Researcher: How can a small helical binder grip a site that mixes exposed loop backbone and charged side chains with patches of nonpolar surface? The target is UPF0201 protein PH1010 from Pyrococcus horikoshii.

Target sequence: MMTMFEEVEVEAYVYPTEDIRKVKKAMLNLIPGLQFEAFDKGEYVILVGRTKDKRALQRLYELFRGQQILDTARMMLEEGYFGEEIIIKVHKQVAYVGKVNFNEDSPLGPITITIRTKEPQKLMKWLAPRTKDGVPIE

Starting minibinder: MEEIRRFFEEELIPFYEGNEELVRIIRQALEVLLEDPEGYSEEEKKERKERLAELFRKINNIIWDGELYALRGDPRYNRLLELWQKVLRQ

Structure prediction before any mutation:
Amino acid sequence: MMTMFEEVEVEAYVYPTEDIRKVKKAMLNLIPGLQFEAFDKGEYVILVGRTKDKRALQRLYELFRGQQILDTARMMLEEGYFGEEIIIKVHKQVAYVGKVNFNEDSPLGPITITIRTKEPQKLMKWLAPRTKDGVPIE
Amino acid sequence: MEEIRRFFEEELIPFYEGNEELVRIIRQALEVLLEDPEGYSEEEKKERKERLAELFRKINNIIWDGELYALRGDPRYNRLLELWQKVLRQ
């Protein structure tokens, strides 16, 4: 079976007013199984999680359908597609409660999800198919 | 200064008034924000900044864990976050 993606990377800036453990939980709520590295920049920490698990996108697959946001998710994936990467940004605090919101107008920054894939069209079609009347048509 | 006091007293505190602990901490942060740092030594300015950071962290933790967390994109909370960023970076 051909793998639709090579790796998922998740990144967030963590400011002094935030709890890094809660930011980690927010990231894990969307992409499970992350192995974290932290880069202390003084005024903030850059938290990076990575996984090559073939099931890494399954939670997003479920959330996009459960929240009924397939068309919006597809638009965001297409806008974030360049080369062999798809980059989407999601709201940090909404992720902490286990949901997806693509509004990144938070002063403390987003969670950035980077999906490395050689099959971006197949991936986007699987993850967030286009819909008609709320029903996937591809 | 009067703009910050007005924001806290007229918008922020009334919005959260159902949470007594949160309001208490917000009022403490306002008191520190209203201090006039002119004449403070560099050590005193650093201590004030550290106090504000601790208070903002307490506020943020309560909001992330509380029932009020569902306020997605609320302009009052976003404005508070912008204030935190400005104060902590100075």

Modeller: Every structure here is predicted, and every change in binding is computed from those structures rather than measured. Each variant is compared with the reference, the best design so far.

Researcher: In the binder's fourth helix, N78 rests against target P107. What does N78E do?

Modeller: It is expected to reduce affinity. The variant has no reliable predicted placement, so contacts cannot explain why. N78 stays.

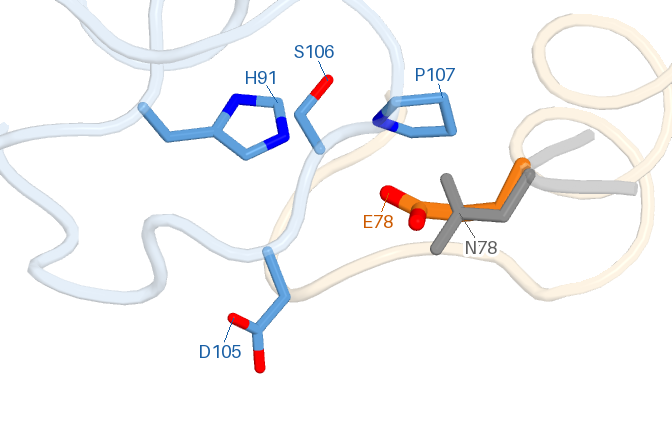
N78E near target D105, S106 and P107, with the old side chain gray, the new one orange and target residues blue. Here and below, any dashes link polar atoms that lie close in one sampled model; some don't hold up in repeat predictions, and the text doesn't count them.

Researcher: And R72P, in the binder loop, where arginine touches target V94?

Modeller: Affinity is expected to stay about level. Proline keeps V94 and adds target N101 and N103, but the extra contact brings no clear benefit, and the reference stands.

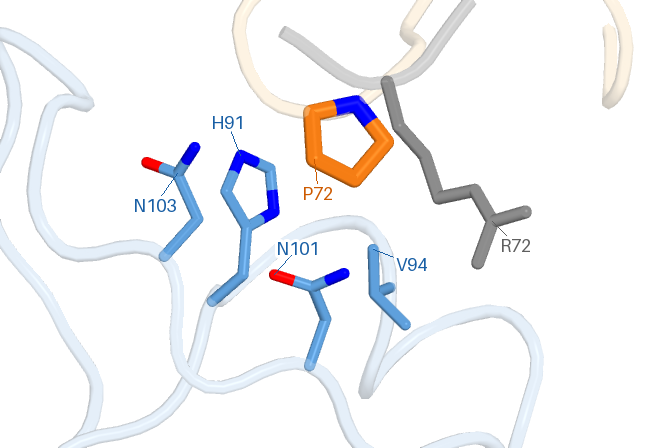
R72P with target H91, V94, N101 and N103.

Researcher: R89, late in helix 4, only grazes target E43. What about R89V?

Modeller: Little change in affinity is predicted. Valine meets target Y15 while binder N78 leaves target P107, possibly an even trade. It is not kept.

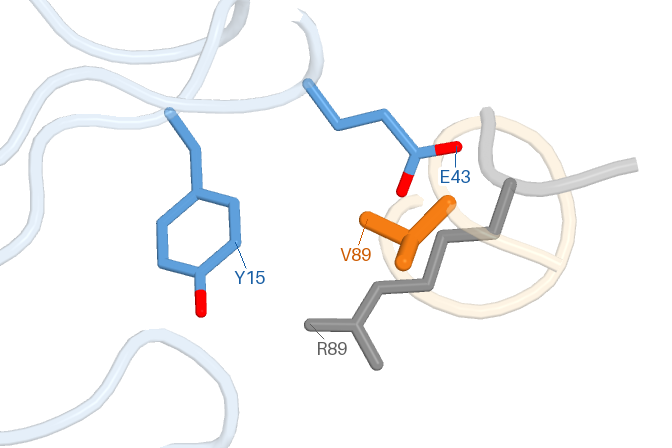
R89V with target Y15 and E43.

Researcher: Suppose F56G, R57K and R72P come together. In helix 3, F56 and R57 both touch target T17, and R57 hydrogen-bonds to the backbone of P16 and E18. R72 still meets target V94.

Modeller: This is expected to enhance affinity greatly, and becomes the reference. G56 hardly reaches T17, K57 touches it without the backbone bonds, and P72 nestles against target H91, V94, N101 and N103. Removing the bulky ring may let the helix settle better, but no single mutation can take the credit.

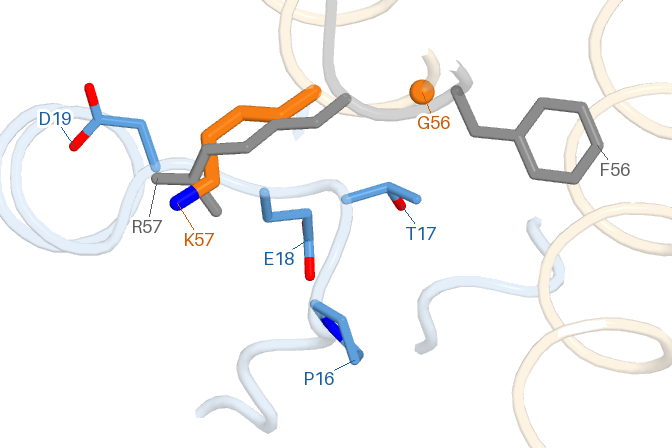
F56G and R57K with target P16, T17, E18 and D19.

Researcher: L81 in helix 4 lies against target P107 and L108. How does L81I fare?

Modeller: The swap is expected to reduce affinity, so leucine stays. Isoleucine keeps both partners, but binder P72 loses target H91 and binder L88 loses target P16. Branching nearer the backbone may shift how the helix sits.

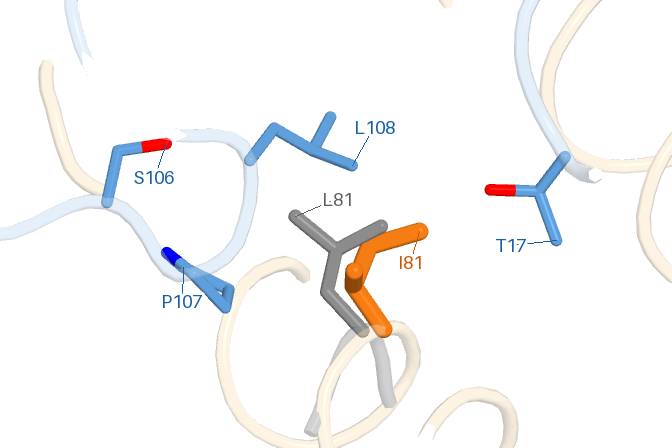
L81I with target T17, P107 and L108.

Researcher: What of K57N, where lysine leans on target T17?

Modeller: Reduced affinity is expected, and K57 remains. Asparagine does add hydrogen bonds to the backbone of T17 and E18, but a long, positive side chain may better suit this acidic target loop.

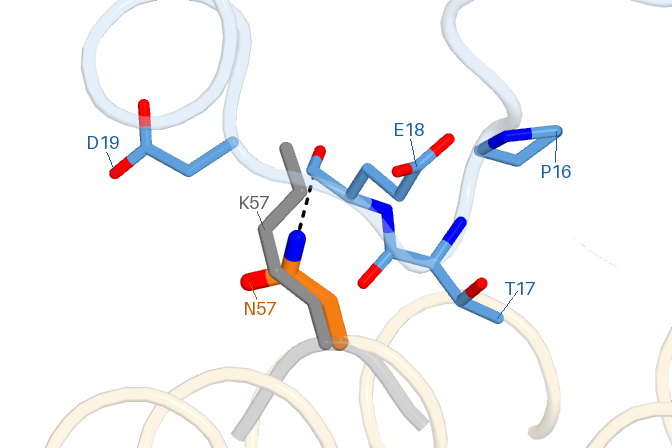
K57N with target T17, E18 and D19.

Researcher: E82 in helix 4 touches target P107. Does E82W matter?

Modeller: It is expected to leave affinity much the same, and is not adopted. Tryptophan also touches just P107, suggesting there is little more here for a large ring to cover.

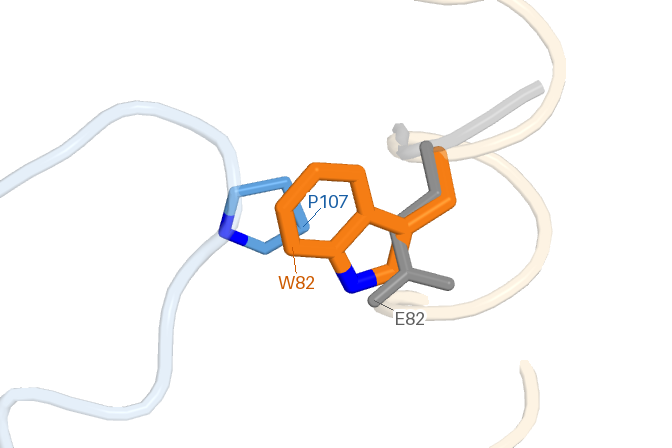
E82W with target P107.

Researcher: One turn along, Q85 contacts target Y15 and P107 and hydrogen-bonds to the P107 backbone. What happens with Q85R?

Modeller: It is expected to enhance affinity slightly, and is carried forward. Arginine retains Y15 and the backbone bond while its packing moves to target L108. Its longer chain may span the two target loops more comfortably.

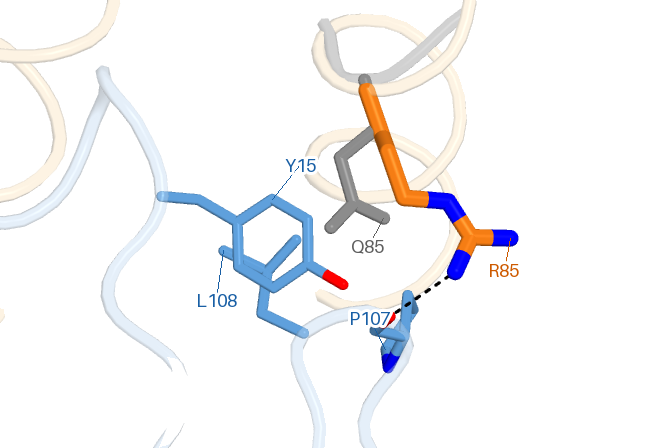
Q85R with target Y15, P107 and L108.

Researcher: Its neighbour W84 sits against target T17. What about W84I?

Modeller: A slight enhancement of affinity is expected, making this the reference. Isoleucine only brushes T17, and binder K57 loses target D19. The contacts offer no clear explanation, though less crowding near T17 is plausible.

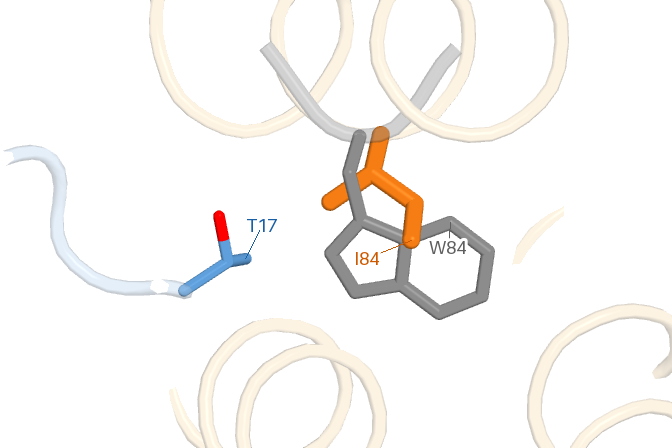
W84I with target T17.

Researcher: Take G56S with R85I. G56 scarcely meets target T17, while R85 touches target Y15 and L108 and hydrogen-bonds to Y15 and the P107 backbone.

Modeller: The pair is expected to reduce affinity sharply, and is dropped. Serine now presses on T17, isoleucine touches only P107, and binder N60 and N61 lose hydrogen bonds to target T17 and K22. Crowding at 56, lost reach at 85, or both could be responsible.

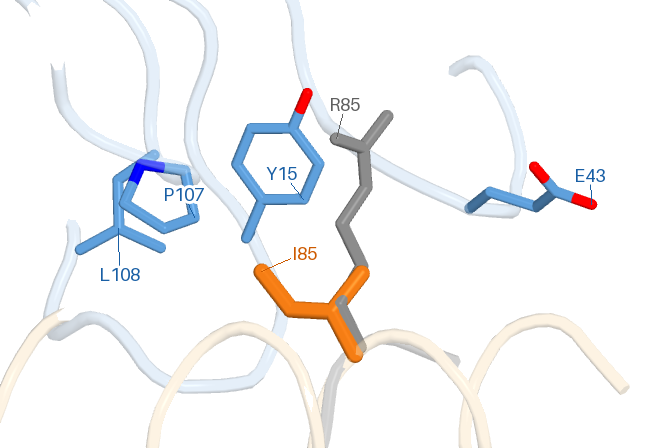
R85I with target Y15, E43, P107 and L108.

Researcher: W64 in helix 3 lies among target K22, V23, K92, Q93 and Y96. How does W64Q compare?

Modeller: It is expected to reduce affinity, so W64 stays. Glutamine reaches only Q93 and Y96. A broad ring probably covers the nonpolar parts of these helical residues as a slim polar chain cannot.

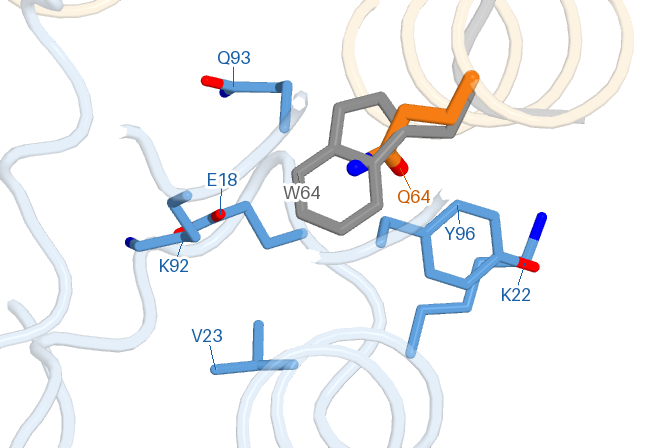
W64Q with target K22, V23, K92, Q93 and Y96.

Researcher: And W64Q with R85F, replacing both that ring and the arginine bonded to target Y15 and P107?

Modeller: Predicted affinity is again reduced, and neither is kept. Q64 touches only target Y96, while F85 meets Y15 and P107 without hydrogen bonds. Since W64Q is unfavorable alone, the phenylalanine's own effect is unclear.

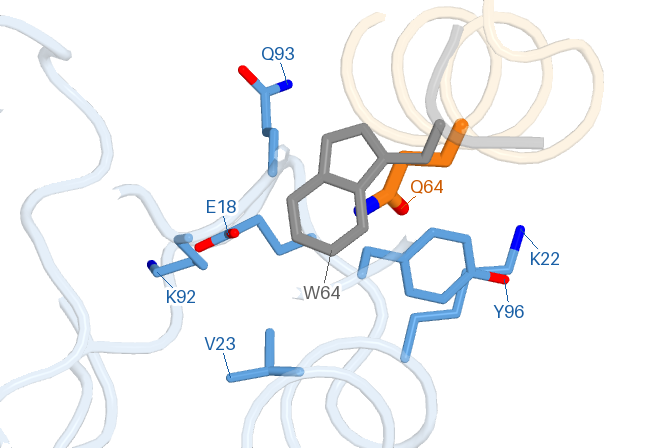
W64Q with target E18, K22, V23, K92, Q93 and Y96.

Researcher: What about N61S, P72R and L81E together? N61 in helix 3 hydrogen-bonds to target K22, P72 touches target H91, V94 and N101, and L81 covers target P107 and L108.

Modeller: Together they are expected to reduce affinity, leaving the reference in place. Serine hardly reaches K22, arginine bonds to the backbone of target Q93, and glutamate keeps leucine's partners while bonding to target T17. Placing a charge on a nonpolar patch may be costly, but the effects cannot be separated.

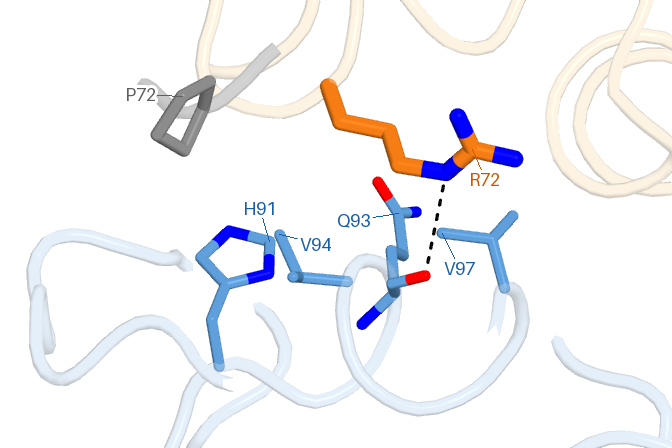
P72R, with the old binder laid onto the new pose, beside target H91, Q93, V94 and V97.

Researcher: Consider W64V with R89Y. W64 spans the target helices carrying K22 and Y96, and R89 now forms a salt bridge with target E43.

Modeller: A large reduction in affinity is expected, so both are set aside. Valine retains only target Q93 and Y96. Tyrosine touches target Y15, P16 and E43, exchanging the salt bridge for a backbone hydrogen bond. Losing the tryptophan probably contributes, as with W64Q, though R89Y may too.

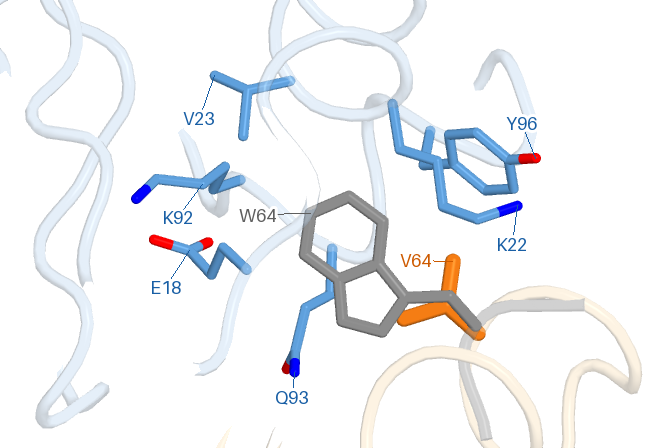
W64V with target K22, V23, K92, Q93 and Y96.

Researcher: In helix 3, K57 touches target T17 and I63 just skims target Q93. What do K57R and I63F do?

Modeller: They are expected to enhance affinity slightly, and both are kept. Arginine holds T17 and bonds to the backbone of target P16. F63 bonds to Q93 through its own backbone, so any help from its ring may be indirect. Binder R85 loses its hydrogen bonds, perhaps limiting the gain.

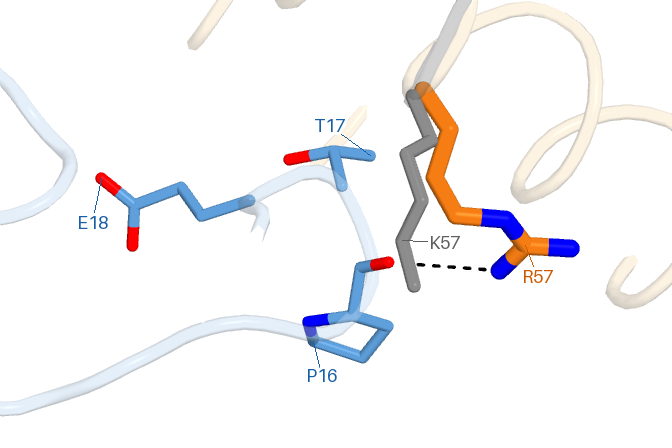
K57R with target P16, T17 and E18.

Researcher: Which design is best overall?

Modeller: That one, which is expected to enhance affinity greatly over the start and has a confidently predicted interface. It carries F56G, I63F, R72P, W84I and Q85R, with arginine back at 57.

Final sequence: MEEIRRFFEEELIPFYEGNEELVRIIRQALEVLLEDPEGYSEEEKKERKERLAELGRKINNIFWDGELYALPGDPRYNRLLELIRKVLRQ

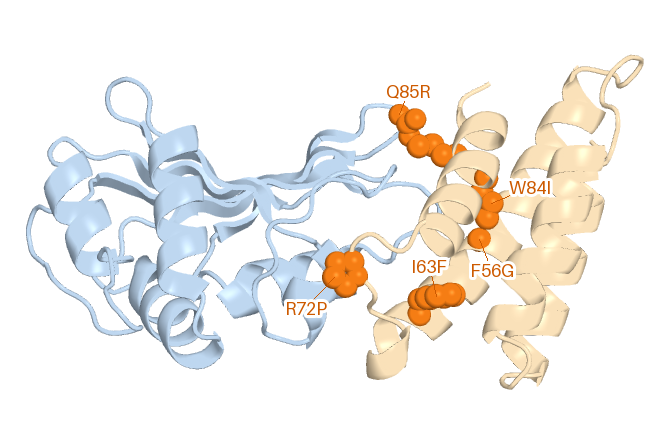
The final complex, with the target pale blue, the binder pale orange and side chains that differ from the start as orange spheres.

Researcher: So what does this target want from a binder?

Modeller: The predictions favor tryptophan at 64 to bridge the target's helices, and leucine at 81 against target P107 and L108. They favor long, positive side chains at 57, beside the target's T17 loop, and at 85, which in the final design touches target Y15 and L108 and pairs with E43. Binder N60 bonds to the target's T17 backbone, while N61 and D65 engage target K22, though none was varied alone.

Isoleucine is slightly preferred to tryptophan at 84, whereas G56, F63 and P72 are supported only in combinations. The predictions argue against shrinking W64, or placing asparagine at 57, glutamate at 78 or isoleucine at 81. Extra contacts or hydrogen bonds alone do not ensure higher predicted affinity.